Client: The target is a plasmid maintenance system killer protein from Arcicella, or possibly one domain of it: MIVEFISEELLNLYVGNQKGKPKFQESVLRQYRKVIDLMLSVESIADLRQFKSLNLHALERELVGKFAVRVNMKYRIVFSLIEDEIQIEGILVEDLTDYH

The starting nanobody is: QVQLVESGGGLVQAGGSLRLSCAASGSISNVKALGWYRQAPGKQRELVAAIVGERISYYADSVKGRFTLSRDNAKNTVYLQMNSLKPEDTAVYYCNVKDDSFYWGQGTQVTVSS

Computed backbone of the complex, before any changes:
């Protein structure tokens, strides 16, 4: 799938150019990058659902229309679905955050 | 395992053009991301342009319409075409490639005089 990032900070976490004091442990960042790599490798959200350990689910209330996948016991990736100008399905990565 | 060597930097007058090249020692066809960064004296390294997967995903606002990121997989080379150069573009420019690991070049100096 196409993967885009809502902020430069989230892209910099993926490419290994973190700025300032570390916000996340390296194990969290390693898993964040693995999940992004998986998103790049699959063709659709339905393919991503086949990975049970990700616990892919739709969010509710203020986050209706967004999705989450698991990074570890404490952290998740929040994202939305996008489509490019030729209607290829994609992901907009919006946050790497805890479950709270 | 992958070595990256930047070239094409130098001194240029404002309004001029440069083309940066980043030669990789191995295949870049299946890498997850690649791009260019720059670091001016006393500043943090900033992202200039990136491809994530098969798509250009980012240009810094300060370079949009002036810089073009491209790649030649047959030559294992990443390019940054820099047009309408400004003194504020003065920096060391680094290329980066990501697959399972991160690979950074040594950098090439770009100096834009007024």
């Amino acid at each position: 799938m196409i993967v885009e990032f809502i902020s430069e900070e989230l892209l910099n976490l993926y490419v290994g150019n973190q700025k300032g004091k570390p916000k996340f442990q390296e194990s969290v960042l390693r898993q964040y990058r693995k999940v992004i790599d998986l998103m790049l490798s699959v063709e659709s959200i339905a393919d991503l659902r086949q990975f049970k350990s990700l616990n892919l689910h739709a969010l509710e209330r203020e986050l209706v229309g967004k999705f989450a996948v698991r990074v570890n016991m404490k952290y998740r990736i929040v994202f939305s679905l996008i489509e490019d100008e030729i209607q290829i399905e994609g992901i907009l990565v919006e946050d790497l955050t805890d479950y709270h | 395992q992958v070595q990256l060597v930047e070239s094409g930097g130098g001194l240029v007058q404002a309004g001029g053009s440069l083309r940066l090249s980043c030669a990789a020692s191995g295949s870049i066809s299946n890498v997850k991301a690649l791009g260019w960064y720059r670091q001016a004296p006393g500043k943090q390294r900033e992202l200039v342009a990136a491809i994530v997967g098969e798509r250009i995903s980012y240009y810094a606002d300060s370079v949009k319409g002036r810089f073009t990121l491209s790649r030649d997989n047959a030559k294992n080379t990443v390019y940054l075409q820099m047009n309408s150069l400004k003194p504020e573009d003065t920096a060391v420019y680094y290329c980066n490639v990501k697959d399972d690991s991160f690979y950074w070049g040594q950098g090439t100096q770009v100096t834009v005089s007024s």

Numbering is sequential along each chain. Where does the nanobody sit?

Consultant: Its CDR2 lies against target strand residues I2 and F5 and helix residues E8, L11 and L40. CDR3 meets the target's Y14, V15, R33 and D37, while CDR1 and the framework add further contacts. All structures and binding changes here are computed, with nothing measured.

Client: Does A33V, in CDR1, favour complex formation?

Consultant: No, it is predicted to disfavour it. Valine rests against target Y14 and V15, which alanine only grazes, but binder V52 loses target F5 and binder K98 loses target R33. The extra bulk may displace its neighbours.

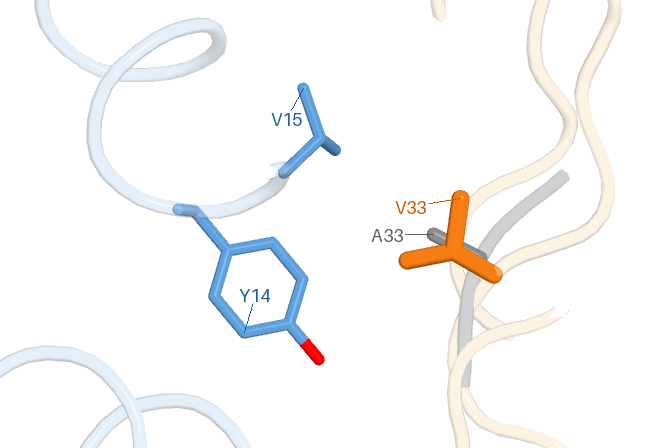
A33V beside target Y14 and V15, with the old side chain gray, the new one orange and target residues blue. These views use one predicted model apiece and draw its polar contacts as dashes; only those that persist from model to model count as bonds in the text.

Client: If we make G53Y in CDR2 with N96T, K98G and F102M in CDR3, do we lose affinity?

Consultant: Yes, predicted affinity falls sharply. The mutant has no reliable pose. It gives up K98's salt bridge to target D37 and F102's ring against target V15, G16 and R33, but no single mutation can be blamed.

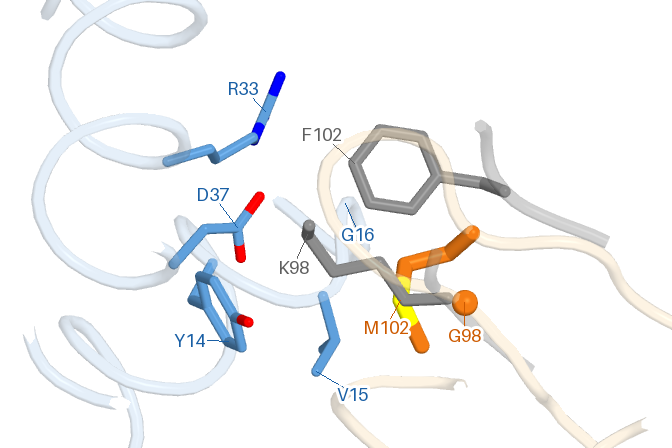
F102M and K98G overlaid on the earlier pose, near target Y14, V15, R33 and D37.

Client: Does the CDR2 mutant E54I, R55G, I56P, Y58M retain less affinity than the start?

Consultant: No, it is predicted to hold more, and becomes the best design so far. I54 and P56 reach target I2 and E4, where their predecessors make no lasting contact. M58 trades a hydrogen bond to target E8 for packing along S7, E8 and L11. Together, these gains seem to outweigh losing R55's salt bridge to target D84.

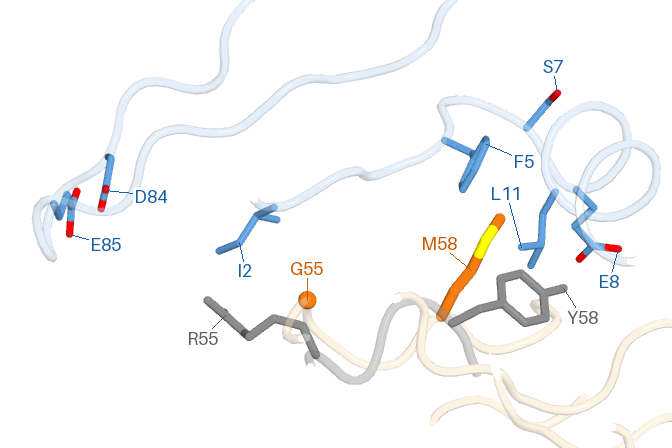
Y58M and R55G near target I2, S7, E8, L11 and D84.

Client: On that new design, is complex formation favoured by K32R in CDR1 with P56G?

Consultant: It is strongly disfavoured in the prediction. Arginine keeps the salt bridge to target D37 and adds contact with L40, while glycine lets go of target E4. Replacing rigid proline may loosen CDR2, though the two effects are not separated.

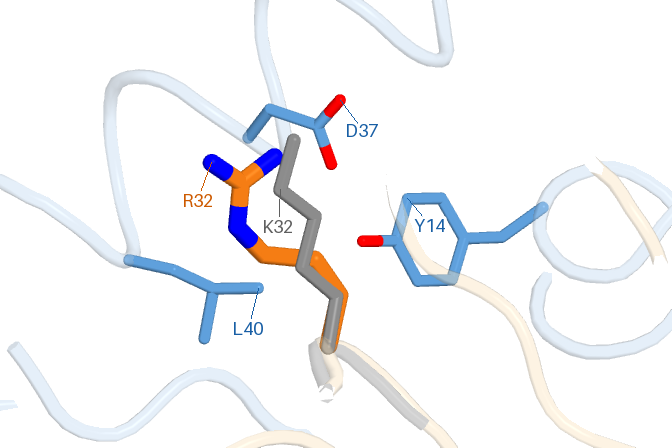
K32R beside target Y14, D37 and L40.

Client: Do we lose affinity with G53H and N96R?

Consultant: Yes, a large loss is predicted, with no dependable pose. Binder G53 and N96 only brush target L40 and V15, respectively. A long, charged arginine may suit the nonpolar V15 poorly, but histidine could also contribute.

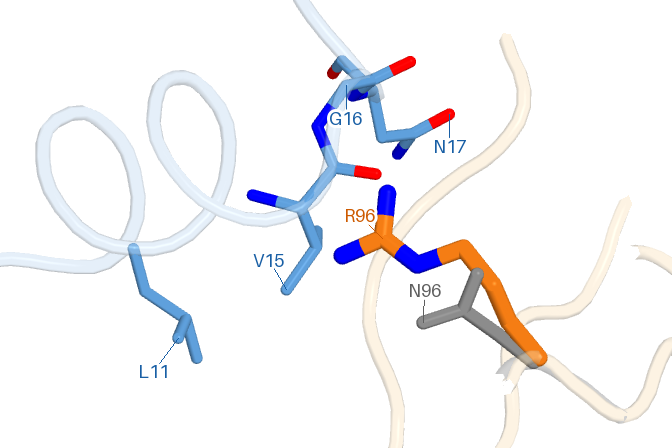
N96R overlaid on the earlier pose, near target L11, V15, G16 and N17.

Client: Does a mutant with V31A in CDR1, plus I54E, P56V and M58F, retain less affinity?

Consultant: Yes, far less by prediction, and its placement is uncertain. Binder V31 has no stable contact to lose, but the other mutations replace side chains lying on target I2, E4 and the helix around L11. Disturbing them together plausibly unseats CDR2.

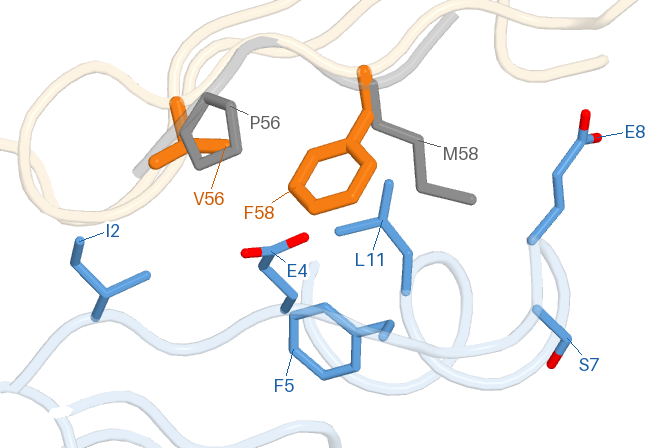
M58F and P56V overlaid on the earlier pose, near target E4, S7, E8 and L11.

Client: Is complex formation favoured or disfavoured by S57A in CDR2 with N96M?

Consultant: Favoured, the prediction says, so this is now the best design so far. Methionine settles against target V15, a nonpolar match that asparagine hardly offers. Binder A50 and V52 gain target L11 as L47 leaves it, and framework Y37 hydrogen-bonds to target N12. Position 57 makes no consistent contact either way, though an indirect contribution is possible.

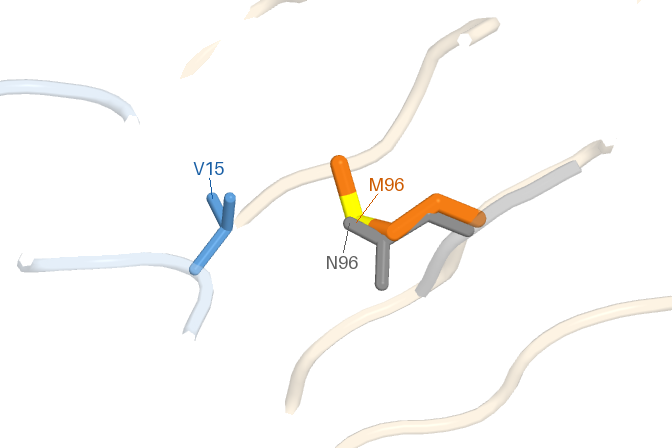
N96M beside target V15.

Client: If we add A50N, V52Y and P56K in CDR2, with K98V, does affinity drop?

Consultant: Yes, steeply in the model, which finds no convincing pose. Binder A50 touches target L11, and V52 nestles among target F5, L11, Y14 and L40. A polar asparagine and a bulky tyrosine may fit that patch badly, but the contacts of P56 and K98 are at stake too.

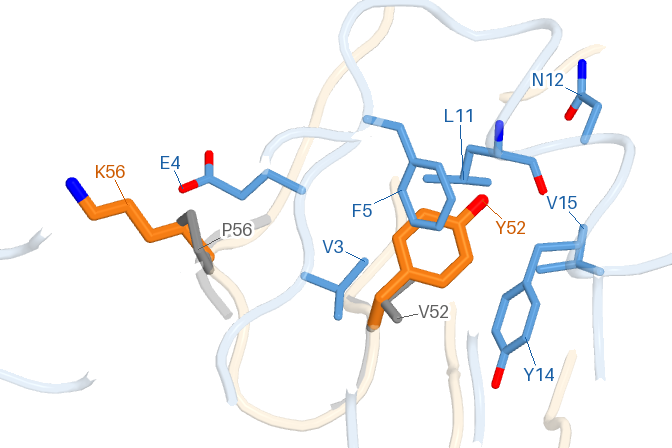
V52Y and P56K overlaid on the earlier pose, near target E4, F5, L11 and Y14.

Client: Does the G53F, F102L mutant retain less affinity than the best design so far?

Consultant: No, it is expected to retain about the same, and is not carried forward. Phenylalanine skims target L40 just as glycine does, so its ring adds little. Leucine keeps target V15 and G16 but loses R33, and framework R45 loses its hydrogen bonds to target N17.

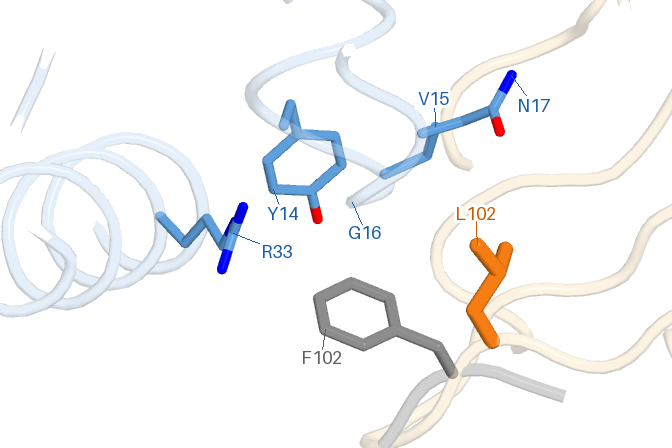
F102L near target V15, G16, N17 and R33.

Client: Does K98G alone favour or disfavour the complex?

Consultant: Neither; predicted formation is essentially unaffected, and K98 stays. Its salt bridge to target D37 and contact with Y14 vanish, while binder F102 picks up Y14 and framework W104 picks up target V15. The bridge appears dispensable, perhaps because neighbours compensate.

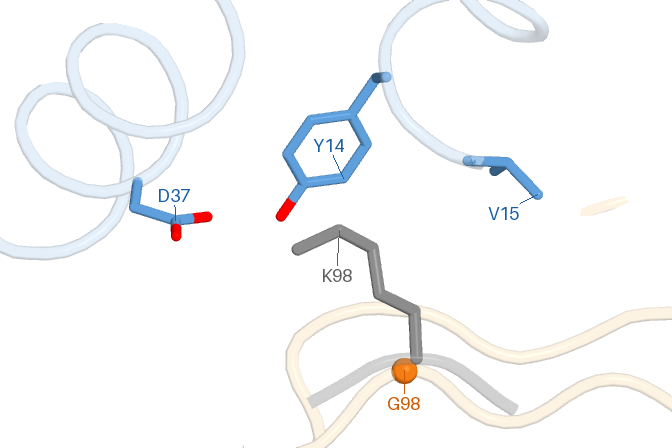
K98G near target Y14, V15 and D37.

Client: If we restore tyrosine with M58Y, do we lose affinity?

Consultant: Yes, computed affinity falls. Tyrosine keeps target E8 and L11 but misses S7, and binder A50 and V52 both come off L11. Flexible methionine probably follows this surface better than a rigid ring.

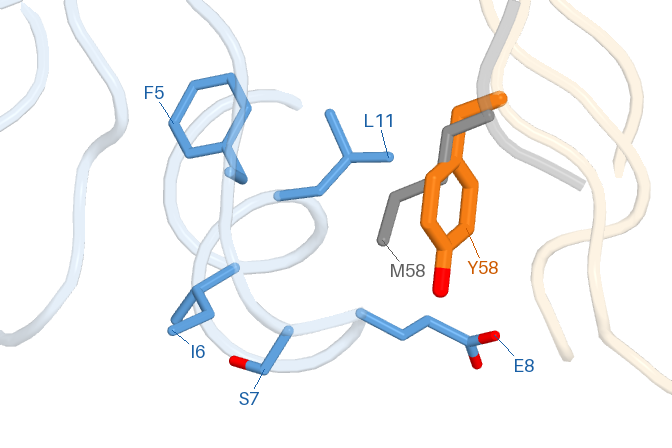
M58Y near target S7, E8 and L11.

Client: Does the M58W, M96N mutant retain less affinity?

Consultant: Yes, less is predicted. Tryptophan likewise misses target S7, and binder A50 and V52 again lose target L11. Asparagine also surrenders most of the contact with target V15, so either mutation could be responsible.

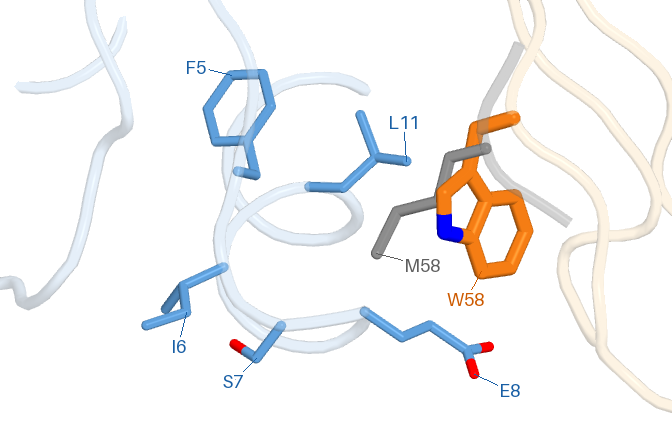
M58W near target S7, E8 and L11.

Client: Is complex formation favoured by G53N with P56L?

Consultant: The prediction has it heavily disfavoured. Asparagine gains nothing at target L40, leucine scarcely reaches target E4, and binder V52 loses target L11. These modest shifts don't fully explain the drop; both mutations may change the loop's shape.

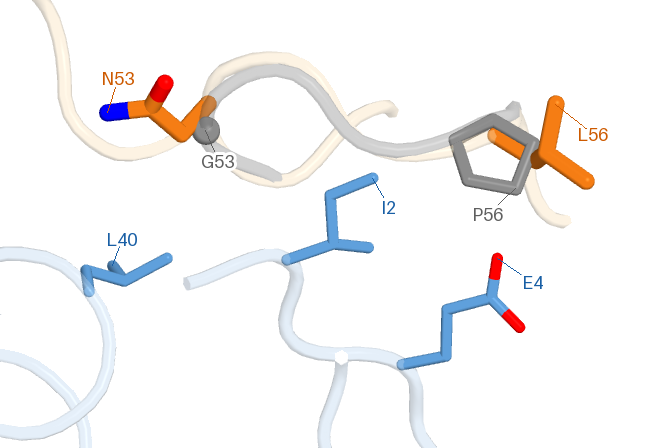
P56L and G53N near target I2, E4 and L40.

Client: Do V52I and F102I cost us affinity?

Consultant: No, predicted affinity is roughly kept, and the best design so far stands. I52 meets the same target F5, L11, Y14 and L40, suggesting room for a slightly larger aliphatic group. I102 holds only target V15, and binder K98 loses its salt bridge.

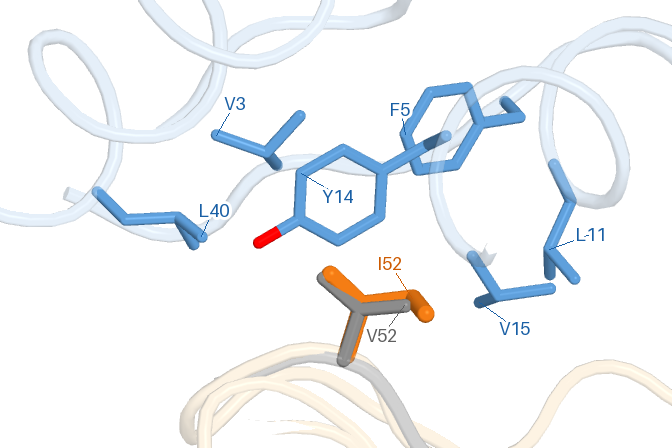
V52I near target F5, L11, Y14 and L40.

Client: Does a mutant with A33V, A50G, I54T and G55E retain less affinity?

Consultant: Yes, much less is expected, and no pose is trustworthy. A33V is already unfavourable alone in the starting design. The others trim nonpolar side chains facing target L11 and I2 and put a charge near I2, so several causes are plausible.

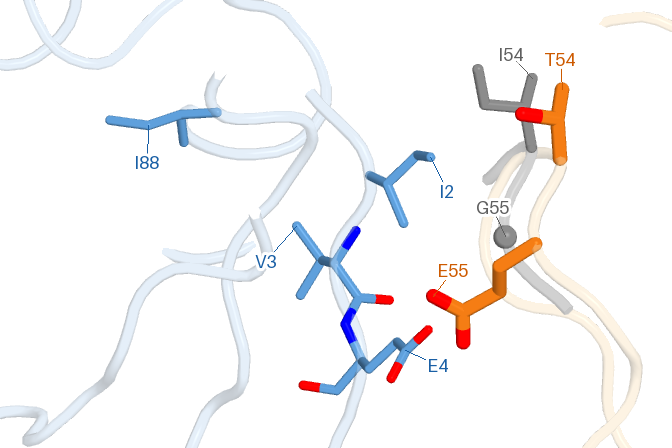
G55E and I54T overlaid on the earlier pose, near target I2, E4 and I88.

Client: Is the complex favoured by A50F, V52I, P56H and Y59G, all in CDR2?

Consultant: No, it is greatly disfavoured in the model. F50 meets target V15 instead of L11, H56 hardly touches target E4, and binder L47, M58 and position 59 all lose target E8. I52 keeps valine's contacts and appears tolerated earlier, so suspicion falls on the others.

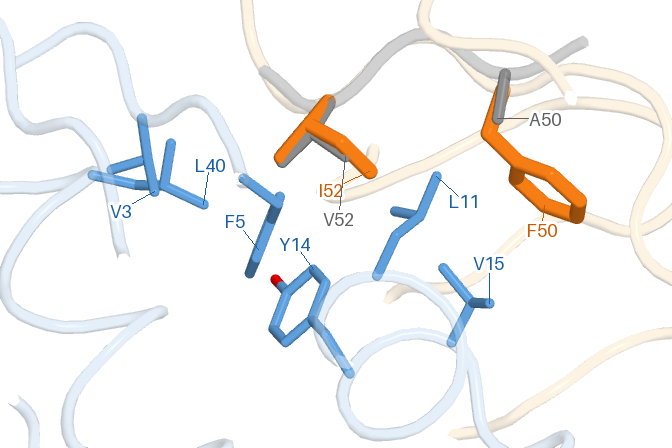
V52I and A50F near target F5, L11, V15 and L40.

Client: If we make F102T, do we lose affinity?

Consultant: No, a gain is predicted, and we keep it. The ring's packing on target V15, G16 and R33 gives way to a hydrogen bond with the V15 backbone, which probably suits this spot better. Binder M58 gains target F5, and binder K98 gains V15 while losing its salt bridge.

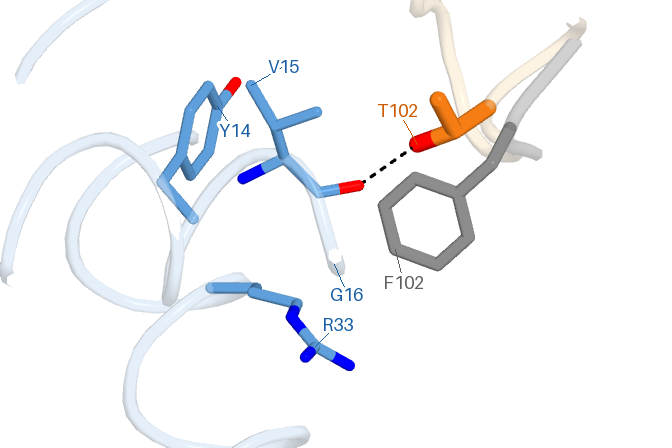
F102T near target Y14, V15, G16 and R33.

Client: Which design is best overall?

Consultant: The one carrying E54I, R55G, I56P, S57A, Y58M, N96M and F102T. It has a confidently modelled interface and is predicted to bind far better than the start: QVQLVESGGGLVQAGGSLRLSCAASGSISNVKALGWYRQAPGKQRELVAAIVGIGPAMYADSVKGRFTLSRDNAKNTVYLQMNSLKPEDTAVYYCMVKDDSTYWGQGTQVTVSS

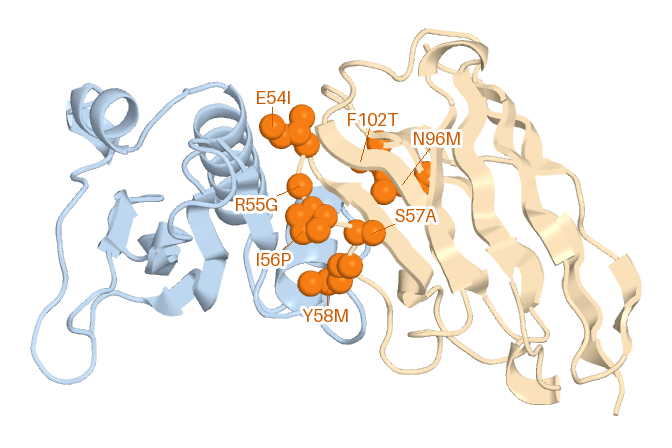
The whole final complex, with the target pale blue, the binder pale orange and side chains that differ from the start as orange spheres.

Client: What does this target want from a binder?

Consultant: The predictions favour closely fitted nonpolar side chains over target I2, F5, L11, Y14, V15 and L40. On the binder, that means alanine at 50, valine or isoleucine at 52, isoleucine at 54, proline at 56 and methionine at 58 and 96, though most are only assessed alongside other mutations.

Around that patch, they favour threonine at 102 for the target's V15 backbone. The best design also keeps K32 paired with target D37, and framework Y37, Q44 and R45 hydrogen-bonded to target N12, G20 and N17. Binder K98's salt bridge seems optional.

They argue against extra bulk at binder 33, aromatic rings at 58 and, less certainly, changing A50 or P56, since every mutant that replaces either of those fares much worse.